Thioredoxin TrxA is a small bacterial protein that reduces disulfide bonds in other proteins. The binder was a 122-residue nanobody, numbered here sequentially along its chain.

Target sequence: MVDYWAEWCGPCKMIAPVLDEVARDYQGKLKVCKLNIDENQDTPPKYGVRGIPTLMLFKDGNVEATKVGALSKSQLAAFLDANI

Starting nanobody: QVQLQESGGGLVQAGGSLRLSCAVSGSVFSIYRMGWYRQAPGKQREFVASIKSDGSIKYRDSVKGRFTISRDNAKNTVYLQMNSLKPEDTAVYYCNALIRQPSNTGTYFFYWGQGTQVTVSS

A model of the two together, with the target as the first chain:
Amino acid sequence: MVDYWAEWCGPCKMIAPVLDEVARDYQGKLKVCKLNIDENQDTPPKYGVRGIPTLMLFKDGNVEATKVGALSKSQLAAFLDANI
Amino acid sequence: QVQLQESGGGLVQAGGSLRLSCAVSGSVFSIYRMGWYRQAPGKQREFVASIKSDGSIKYRDSVKGRFTISRDNAKNTVYLQMNSLKPEDTAVYYCNALIRQPSNTGTYFFYWGQGTQVTVSS
């Protein structure tokens, strides 16, 4: 799963602890990666990222699911459980 | 609704110059980053230049020293001065802006113009 974020994005930073918890809870089932959109400006258009924060789930190199906006831990767990 | 409108494209000979403009219209709360992307036929859209609200600027390496991005905050307008143009610079140039909506939970959205054609003949 890729987290699209920026340093100036308050909601992106608010979900960072939630993502750290999920990375531990889903160890061996999910890899959580981060992409800074100010440092990687080619990638967001390539995958049709409409905004930040965005969580994009990849399965076998293909986009499986996308969620735009900040999520609670329970919302993120529900998103992952529906799509893993 | 937020709209981005590019202008200033056209046909120019190699070594020539063009200046692109992009104006943002509609209800805008804040604009964090404005910039330019380009797409040649059969290629992926690629980053060209960006300017953040704090004045920080980034360029694609292949245009650095030839292109200059600038911003007029009072007009919500971004400019791209393109000097020493090469045939390889031929593409549709898209304006891009990263804008916060006033009533959402702080999500920032990418907005795109419809593009302006730049053609550099050899």

The site on the target ran from Trp8 and Pro11, across Ile37 to Lys46, to the loop from Val49 to Pro53 and the nearby Val68 to Ala70. All structures and effects on binding described here came from a computational model, and none was measured. Each variant was made from the best design so far, called the working design. Mutated residues always belong to the binder, and the residues they contact belong to the target.

The first variant combined Lys52→Ile in CDR2 with Thr105→Asp, Thr107→Asn and Phe110→Leu in CDR3. Lys52 had formed a salt bridge with target Asp38, Thr105 had no steady contact, and Thr107 only grazed the target. Phe110 had lain against Pro44, Val49, Arg50 and Gly51, with a backbone hydrogen bond to Arg50. On this prediction, the set would weaken binding. Ile52 found no steady partner, Asp105 and Asn107 made only glancing contacts, and Leu110 lost Pro44 and Gly51. That lost packing may have mattered, though no mutation was isolated.

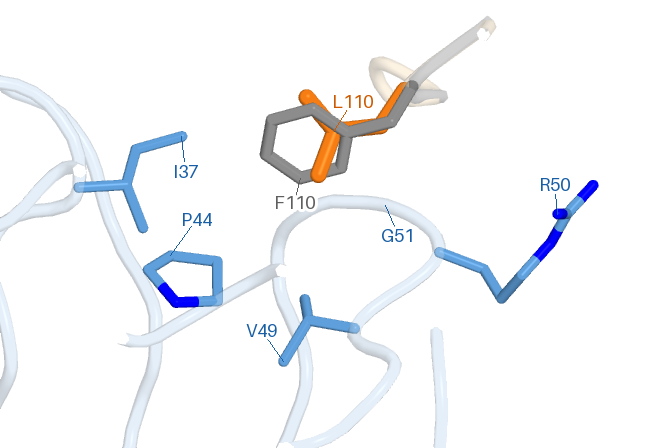
Binder Phe110→Leu, with the old side chain in gray, the new one in orange, and target Ile37, Pro44, Val49, Arg50 and Gly51 in blue. These views use one predicted model apiece and draw its polar contacts as dashes; a bond that most other predictions lack is treated as absent in the text.

Lys58→Trp changed a CDR2 residue that brushed target Asp38 and Gln41. In this binder, it was not predicted to alter binding. Tryptophan touched the same residues just as lightly, suggesting a tolerant position at the rim.

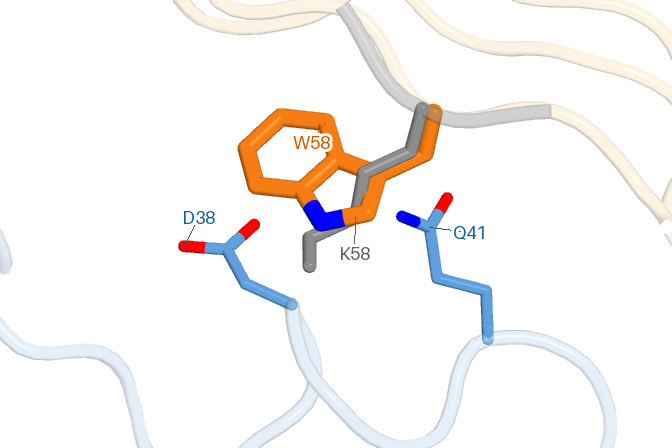
Lys58→Trp beside target Asp38 and Gln41.

Next came Tyr32→Arg and Arg33→Phe in CDR1, with Thr107→Asp and Phe110→Leu. Tyr32 had rested on target Trp8, while Arg33 had hydrogen-bonded to the Ile37 backbone, paired with Asp38 and packed against Gln41. Taken together, the mutations appeared to disfavor predicted binding strongly. The model could not place the binder reliably, leaving no contacts to interpret. Changing two well-connected residues, Arg33 and Phe110, may have been too much.

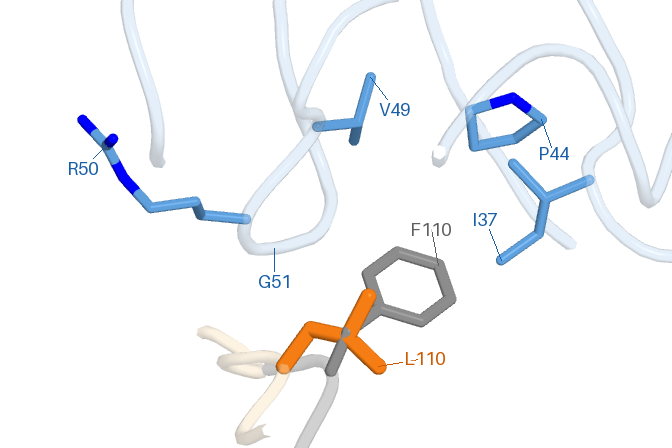
Phe110→Leu among target Ile37, Pro44, Val49, Arg50 and Gly51.

Tyr108→Phe was paired with Phe110→Glu. Tyr108, in CDR3, had packed against target Trp8 and made a backbone hydrogen bond with Ile52. Carrying both, the binder formed a far weaker predicted interaction than the working design, with no dependable pose. Glutamate was the likelier culprit, since burying a charge against a largely nonpolar patch is costly.

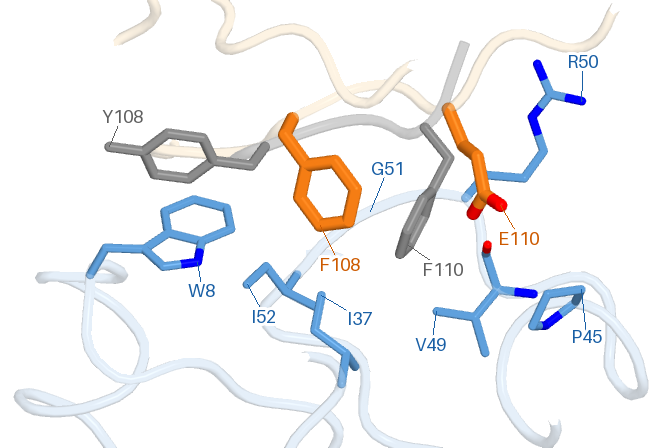
Tyr108→Phe and Phe110→Glu near target Trp8, Ile37, Pro45 and Val49 to Ile52.

Tyr108→Trp and Phe109→Ser altered that same Trp8 contact and a neighbor that skimmed target Arg50, Gly51 and Val68. With them, the binder appeared to bind less tightly in the model. Trp108 kept the packing and backbone bond, Ser109 lost only a faint touch on Val68, and binder Tyr32 gained contacts with Asp38. The contacts did not explain the decline.

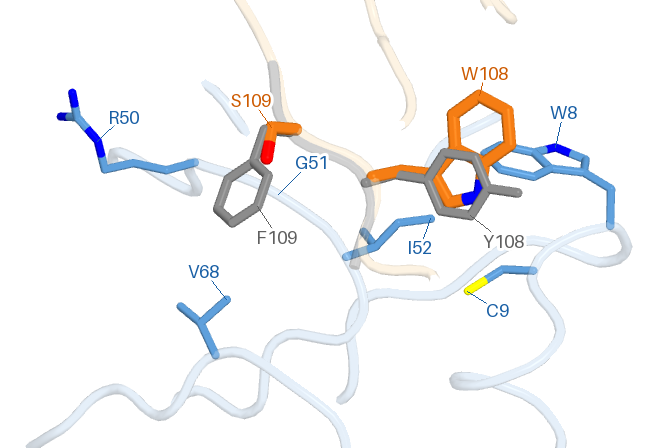
Tyr108→Trp and Phe109→Ser with target Trp8, Cys9, Arg50 to Ile52 and Val68.

Gly106→Ala and Phe109→Ile changed two peripheral CDR3 residues, the glycine having lightly touched target Pro11 and Ile52. This variant's predicted binding was judged equivalent to the working design's. Both new side chains stayed marginal, which probably explained the tolerance, although binder Tyr108 picked up Cys9.

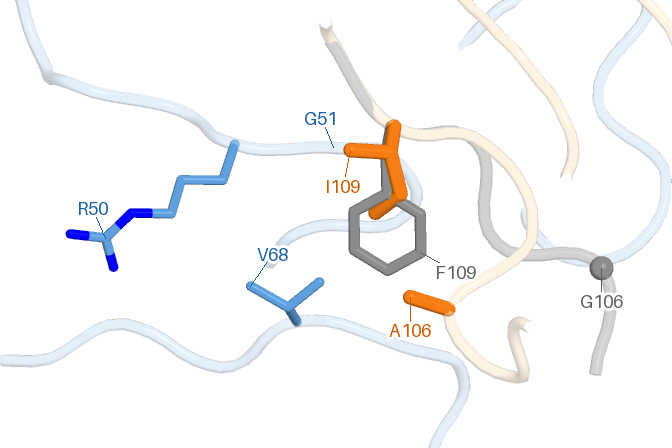
Gly106→Ala and Phe109→Ile near target Arg50, Gly51 and Val68, with the old binder laid onto the new pose.

Ser50→Gly and Leu98→Gln replaced a CDR2 hydrogen bond partner of target Gln41 and a CDR3 residue lying against Trp8. On this prediction, the pair would make binding weaker. Gln98 still reached Trp8, but Gly50 made no steady contact. Binder Arg33 also lost its bond to Ile37, and Tyr37 its packing on Gln41, though Lys58 gained a bond to the Asp38 backbone. A loosened network around Gln41 or a more polar neighbor for Trp8 could have been responsible.

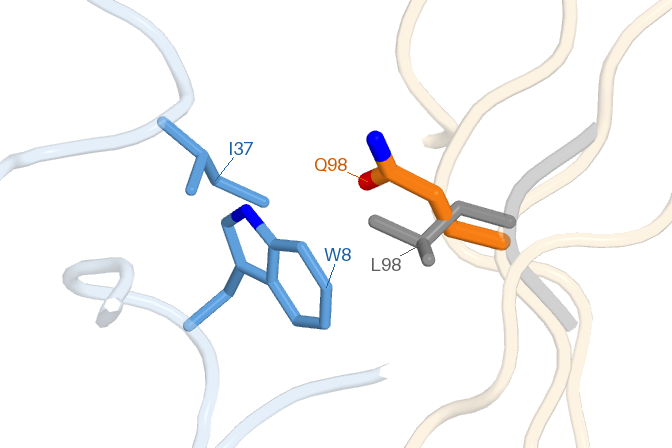
Leu98→Gln beside target Trp8 and Ile37.

Phe109→Gln singled out the ring that skimmed target Arg50, Gly51 and Val68. In this binder, it left computed binding essentially unchanged. Glutamine still brushed Arg50 and Gly51, so the aromatic ring had probably contributed little.

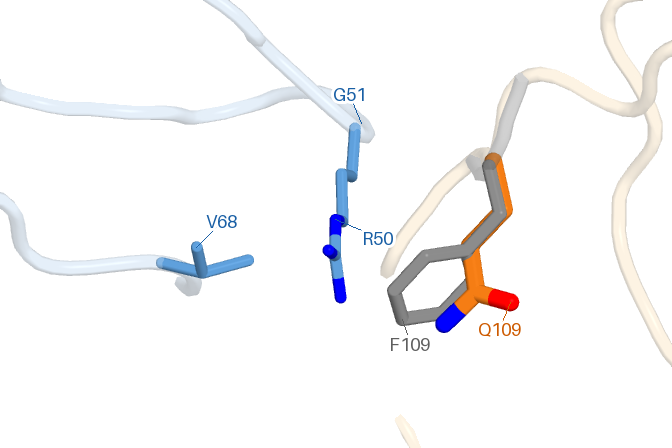
Phe109→Gln near target Arg50, Gly51 and Val68.

Tyr32→Asp and Arg33→Ile replaced a ring on target Trp8 and the arginine linked to Ile37, Asp38 and Gln41. Taken as a pair, they appeared binding-neutral in the prediction. Arginine's polar links vanished, but both new residues packed against Trp8, as did binder Lys52, and Lys58 bonded to the Asp38 backbone. These gains may have offset the loss.

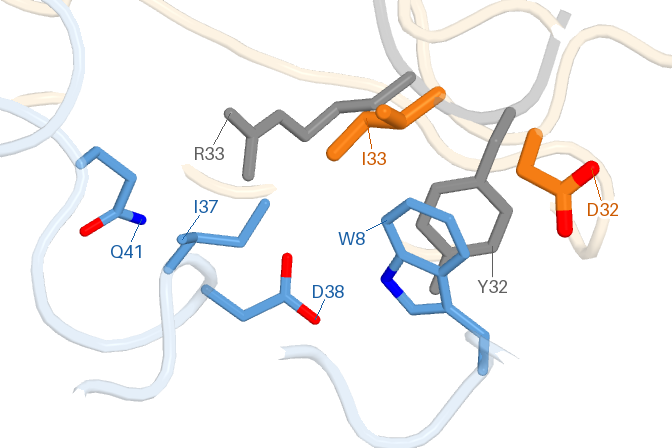
Arg33→Ile and Tyr32→Asp with target Trp8, Ile37, Asp38 and Gln41.

Tyr32→Asp returned with Arg33→Met, Leu98→Phe and Tyr108→Gln, changing the arginine and three residues that lay against target Trp8. Carrying these, the binder made a weaker modelled interaction than the working design. Phe98 extended to Ile37 and Ile52, and Asp32 and Gln108 kept the old contacts, but Met33 merely grazed Asp38. Poor compensation for the arginine was one possible cause.

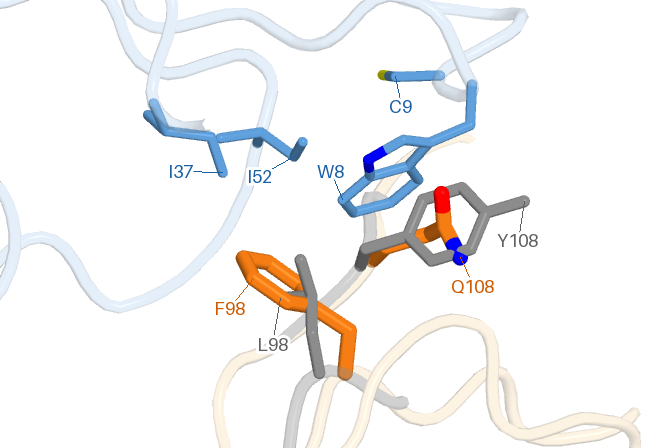
Tyr108→Gln and Leu98→Phe with target Trp8, Cys9, Ile37 and Ile52.

Arg33→Tyr changed only the residue tied to target Ile37, Asp38 and Gln41. With it, the binder appeared to hold the modelled target less tightly. Tyrosine made no steady contact, and a new bond from binder Lys58 to the Asp38 backbone did not make up the difference. Unlike isoleucine earlier, it apparently gave up the polar links without finding Trp8.

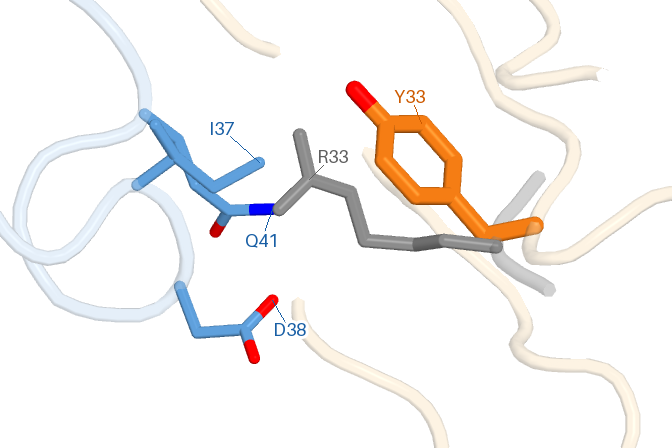
Arg33→Tyr near target Ile37, Asp38 and Gln41.

Phe110→Ile changed only the ring spanning target Pro44, Val49, Arg50 and Gly51. The variant's predicted binding was judged worse. Isoleucine kept Val49, Arg50 and the backbone bond but, like leucine, missed Pro44 and Gly51. Being hydrophobic was apparently insufficient, and the patch seemed to need the ring's breadth.

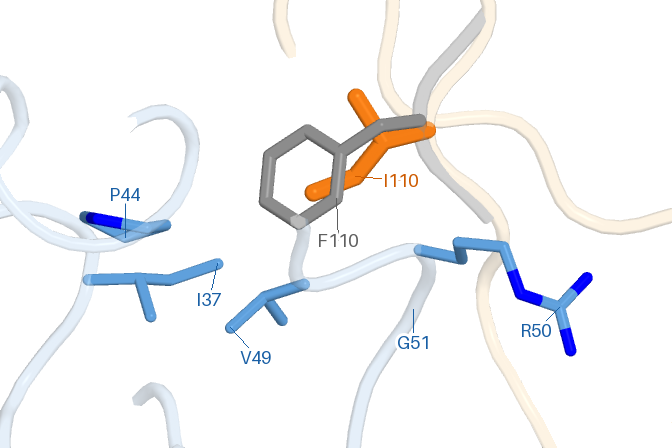
Phe110→Ile among target Ile37, Pro44, Val49, Arg50 and Gly51.

Ser50→Trp, Leu98→Asp, Gly106→Ile and Phe110→Leu together altered contacts with target Gln41, Trp8, the Pro11 edge and the Val49 patch. On this prediction, they would make binding far weaker. No reliable pose emerged. Bulk in place of a small serine, a charge beside Trp8 and the missing phenylalanine ring were all plausible causes.

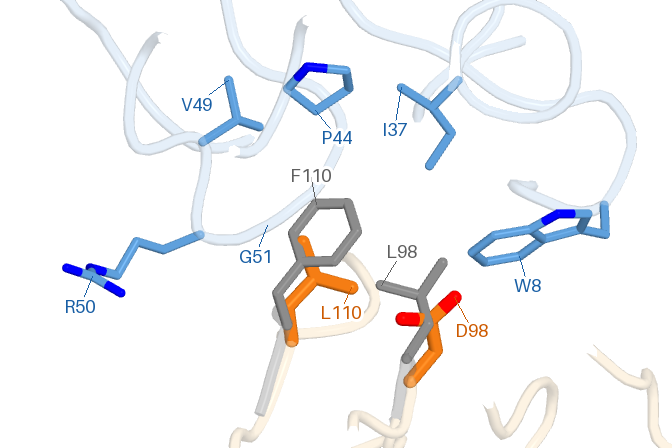
Phe110→Leu and Leu98→Asp with target Trp8, Ile37, Pro44 and Val49 to Gly51.

Gly106→Asp added a side chain where the binder had only brushed target Pro11 and Ile52. In this binder, it boosted predicted binding, and the variant became the working design. Asp106 made only light contacts, now extending to Pro53, Gly69 and Ala70. Elsewhere, binder Arg33 gained a hydrogen bond to Gln41, Leu98 reached Ile37, and Tyr108 reached Cys9. Aspartate may have settled the loop in a way that alanine, in its paired variant, had not.

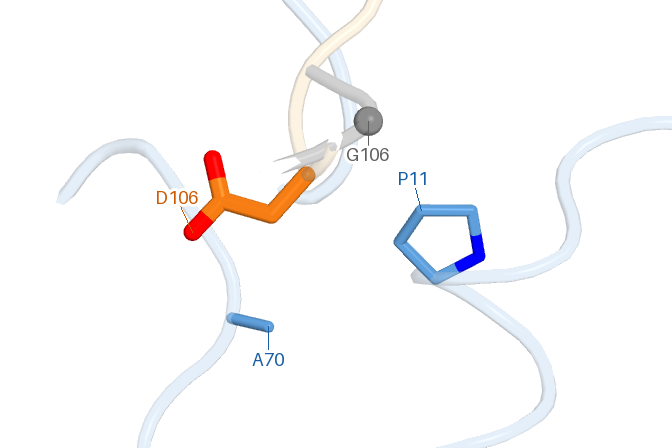
Gly106→Asp near target Pro11 and Ala70.

Thr107→Ala and Tyr108→Phe followed. In the new working design, Thr107 lay against target Gly51, and Tyr108 against Trp8 and Cys9. Taken together, the mutations appeared neutral for computed binding. Phe108 kept all of tyrosine's contacts, suggesting that the hydroxyl was dispensable. Ala107 touched the target only lightly, while binder Arg100, Asp106 and Phe109 gained contacts with Pro11, Ala70 and Val68, respectively.

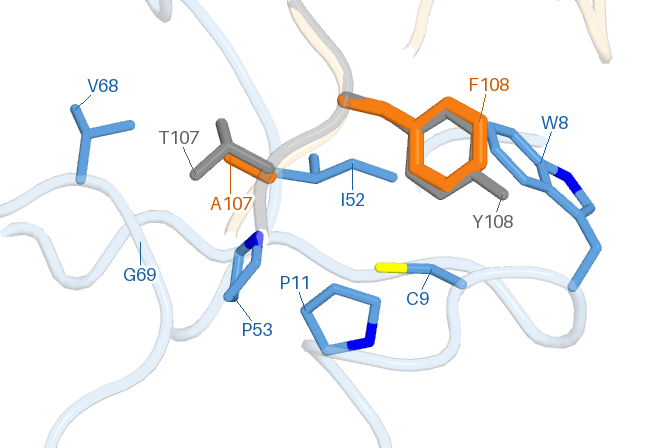
Tyr108→Phe and Thr107→Ala with target Trp8, Cys9, Pro11, Ile52, Pro53, Val68 and Gly69.

Tyr32→Lys and Lys52→Leu replaced a ring on target Trp8 and a salt bridge to Asp38. Carrying both, the binder formed a stronger predicted interaction, and this became the working design. Lys32 and Leu52 both packed against Trp8, while binder Arg33 lost its packing on Gln41. Covering more of the indole ring may have outweighed the salt bridge, a contact the earlier Ile52 never made. Neither mutation was tested alone.

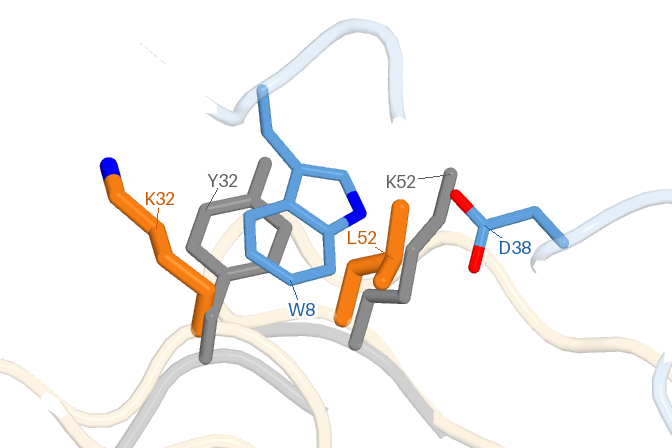
Lys52→Leu and Tyr32→Lys beside target Trp8 and Asp38.

Lys58→Trp and Tyr108→Phe were then combined, with Lys58 now resting on target Asp38 and Tyr108 still on Trp8 and Cys9. With them, the binder was expected to bind about as tightly. Both replacements reproduced the old contacts, consistent with earlier tolerance of each.

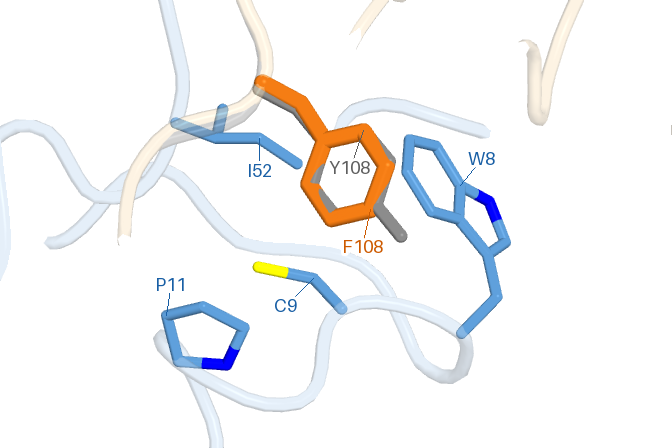
Tyr108→Phe with target Trp8, Cys9, Pro11 and Ile52.

Lys58→Trp, Gln101→Leu, Thr107→Ala and Tyr108→Val came together. Lys58 had packed against target Asp38, Thr107 against Gly51, and Tyr108 against Trp8 and Cys9, while Gln101 in CDR3 had no steady partner. This variant's predicted binding was judged better, and all four mutations were kept. Trp58 stayed on Asp38, Leu101 made no steady contact, and Ala107 only skimmed the surface. Val108 lost Cys9 but retained Trp8 and the backbone bond to Ile52. The contacts did not explain the gain, though valine's preference for an extended backbone might have helped.

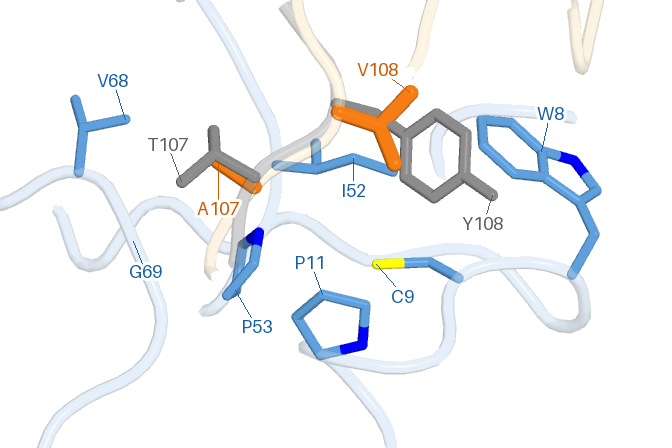
Tyr108→Val and Thr107→Ala with target Trp8, Cys9, Pro11, Ile52, Pro53, Val68 and Gly69.

That variant was the best overall, with a confidently modelled interface and far better predicted binding than the start. It carried Tyr32→Lys, Lys52→Leu, Lys58→Trp, Gln101→Leu, Gly106→Asp, Thr107→Ala and Tyr108→Val.

Final nanobody: QVQLQESGGGLVQAGGSLRLSCAVSGSVFSIKRMGWYRQAPGKQREFVASILSDGSIWYRDSVKGRFTISRDNAKNTVYLQMNSLKPEDTAVYYCNALIRLPSNTDAVFFYWGQGTQVTVSS

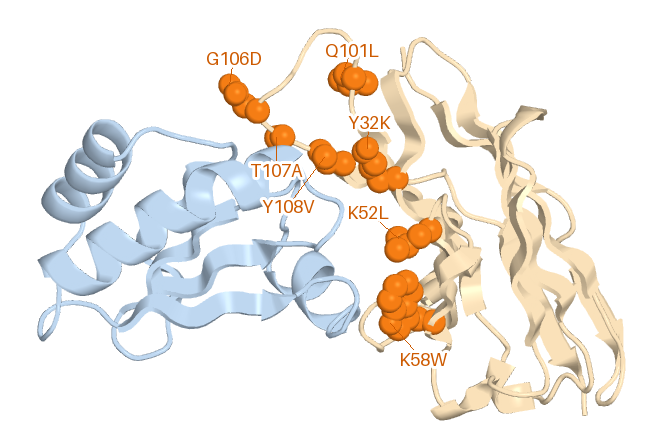
The whole final complex, with the target in pale blue, the binder in pale orange and side chains that differ from the start as orange spheres.

Against this target, the predictions favored surrounding Trp8 with nonpolar surface, supplied by binder Leu52, Leu98, Val108 and the side chain of Lys32. They favored the ring of binder Phe110 on the patch around target Pro44, Val49 and Gly51, with CDR3 backbone bonds from positions 106, 108 and 110 to target Ala70, Ile52 and Arg50. Aspartate was the preferred residue tried at 106.

On the polar side, they favored keeping binder Arg33 for target Ile37, Asp38 and Gln41, and the small Ser50 for Gln41. The framework contacts were never varied: Tyr37, Phe47, Arg60 and Trp112 met target Gln41, Asp42 and Pro45. Binder positions 58, 107 and 109 tolerated change, and 32 and 108 did not require a ring. The predictions argued against an aliphatic residue at 110, against removing Arg33 without a replacement contact and, less certainly, against acidic residues at 98 or 110.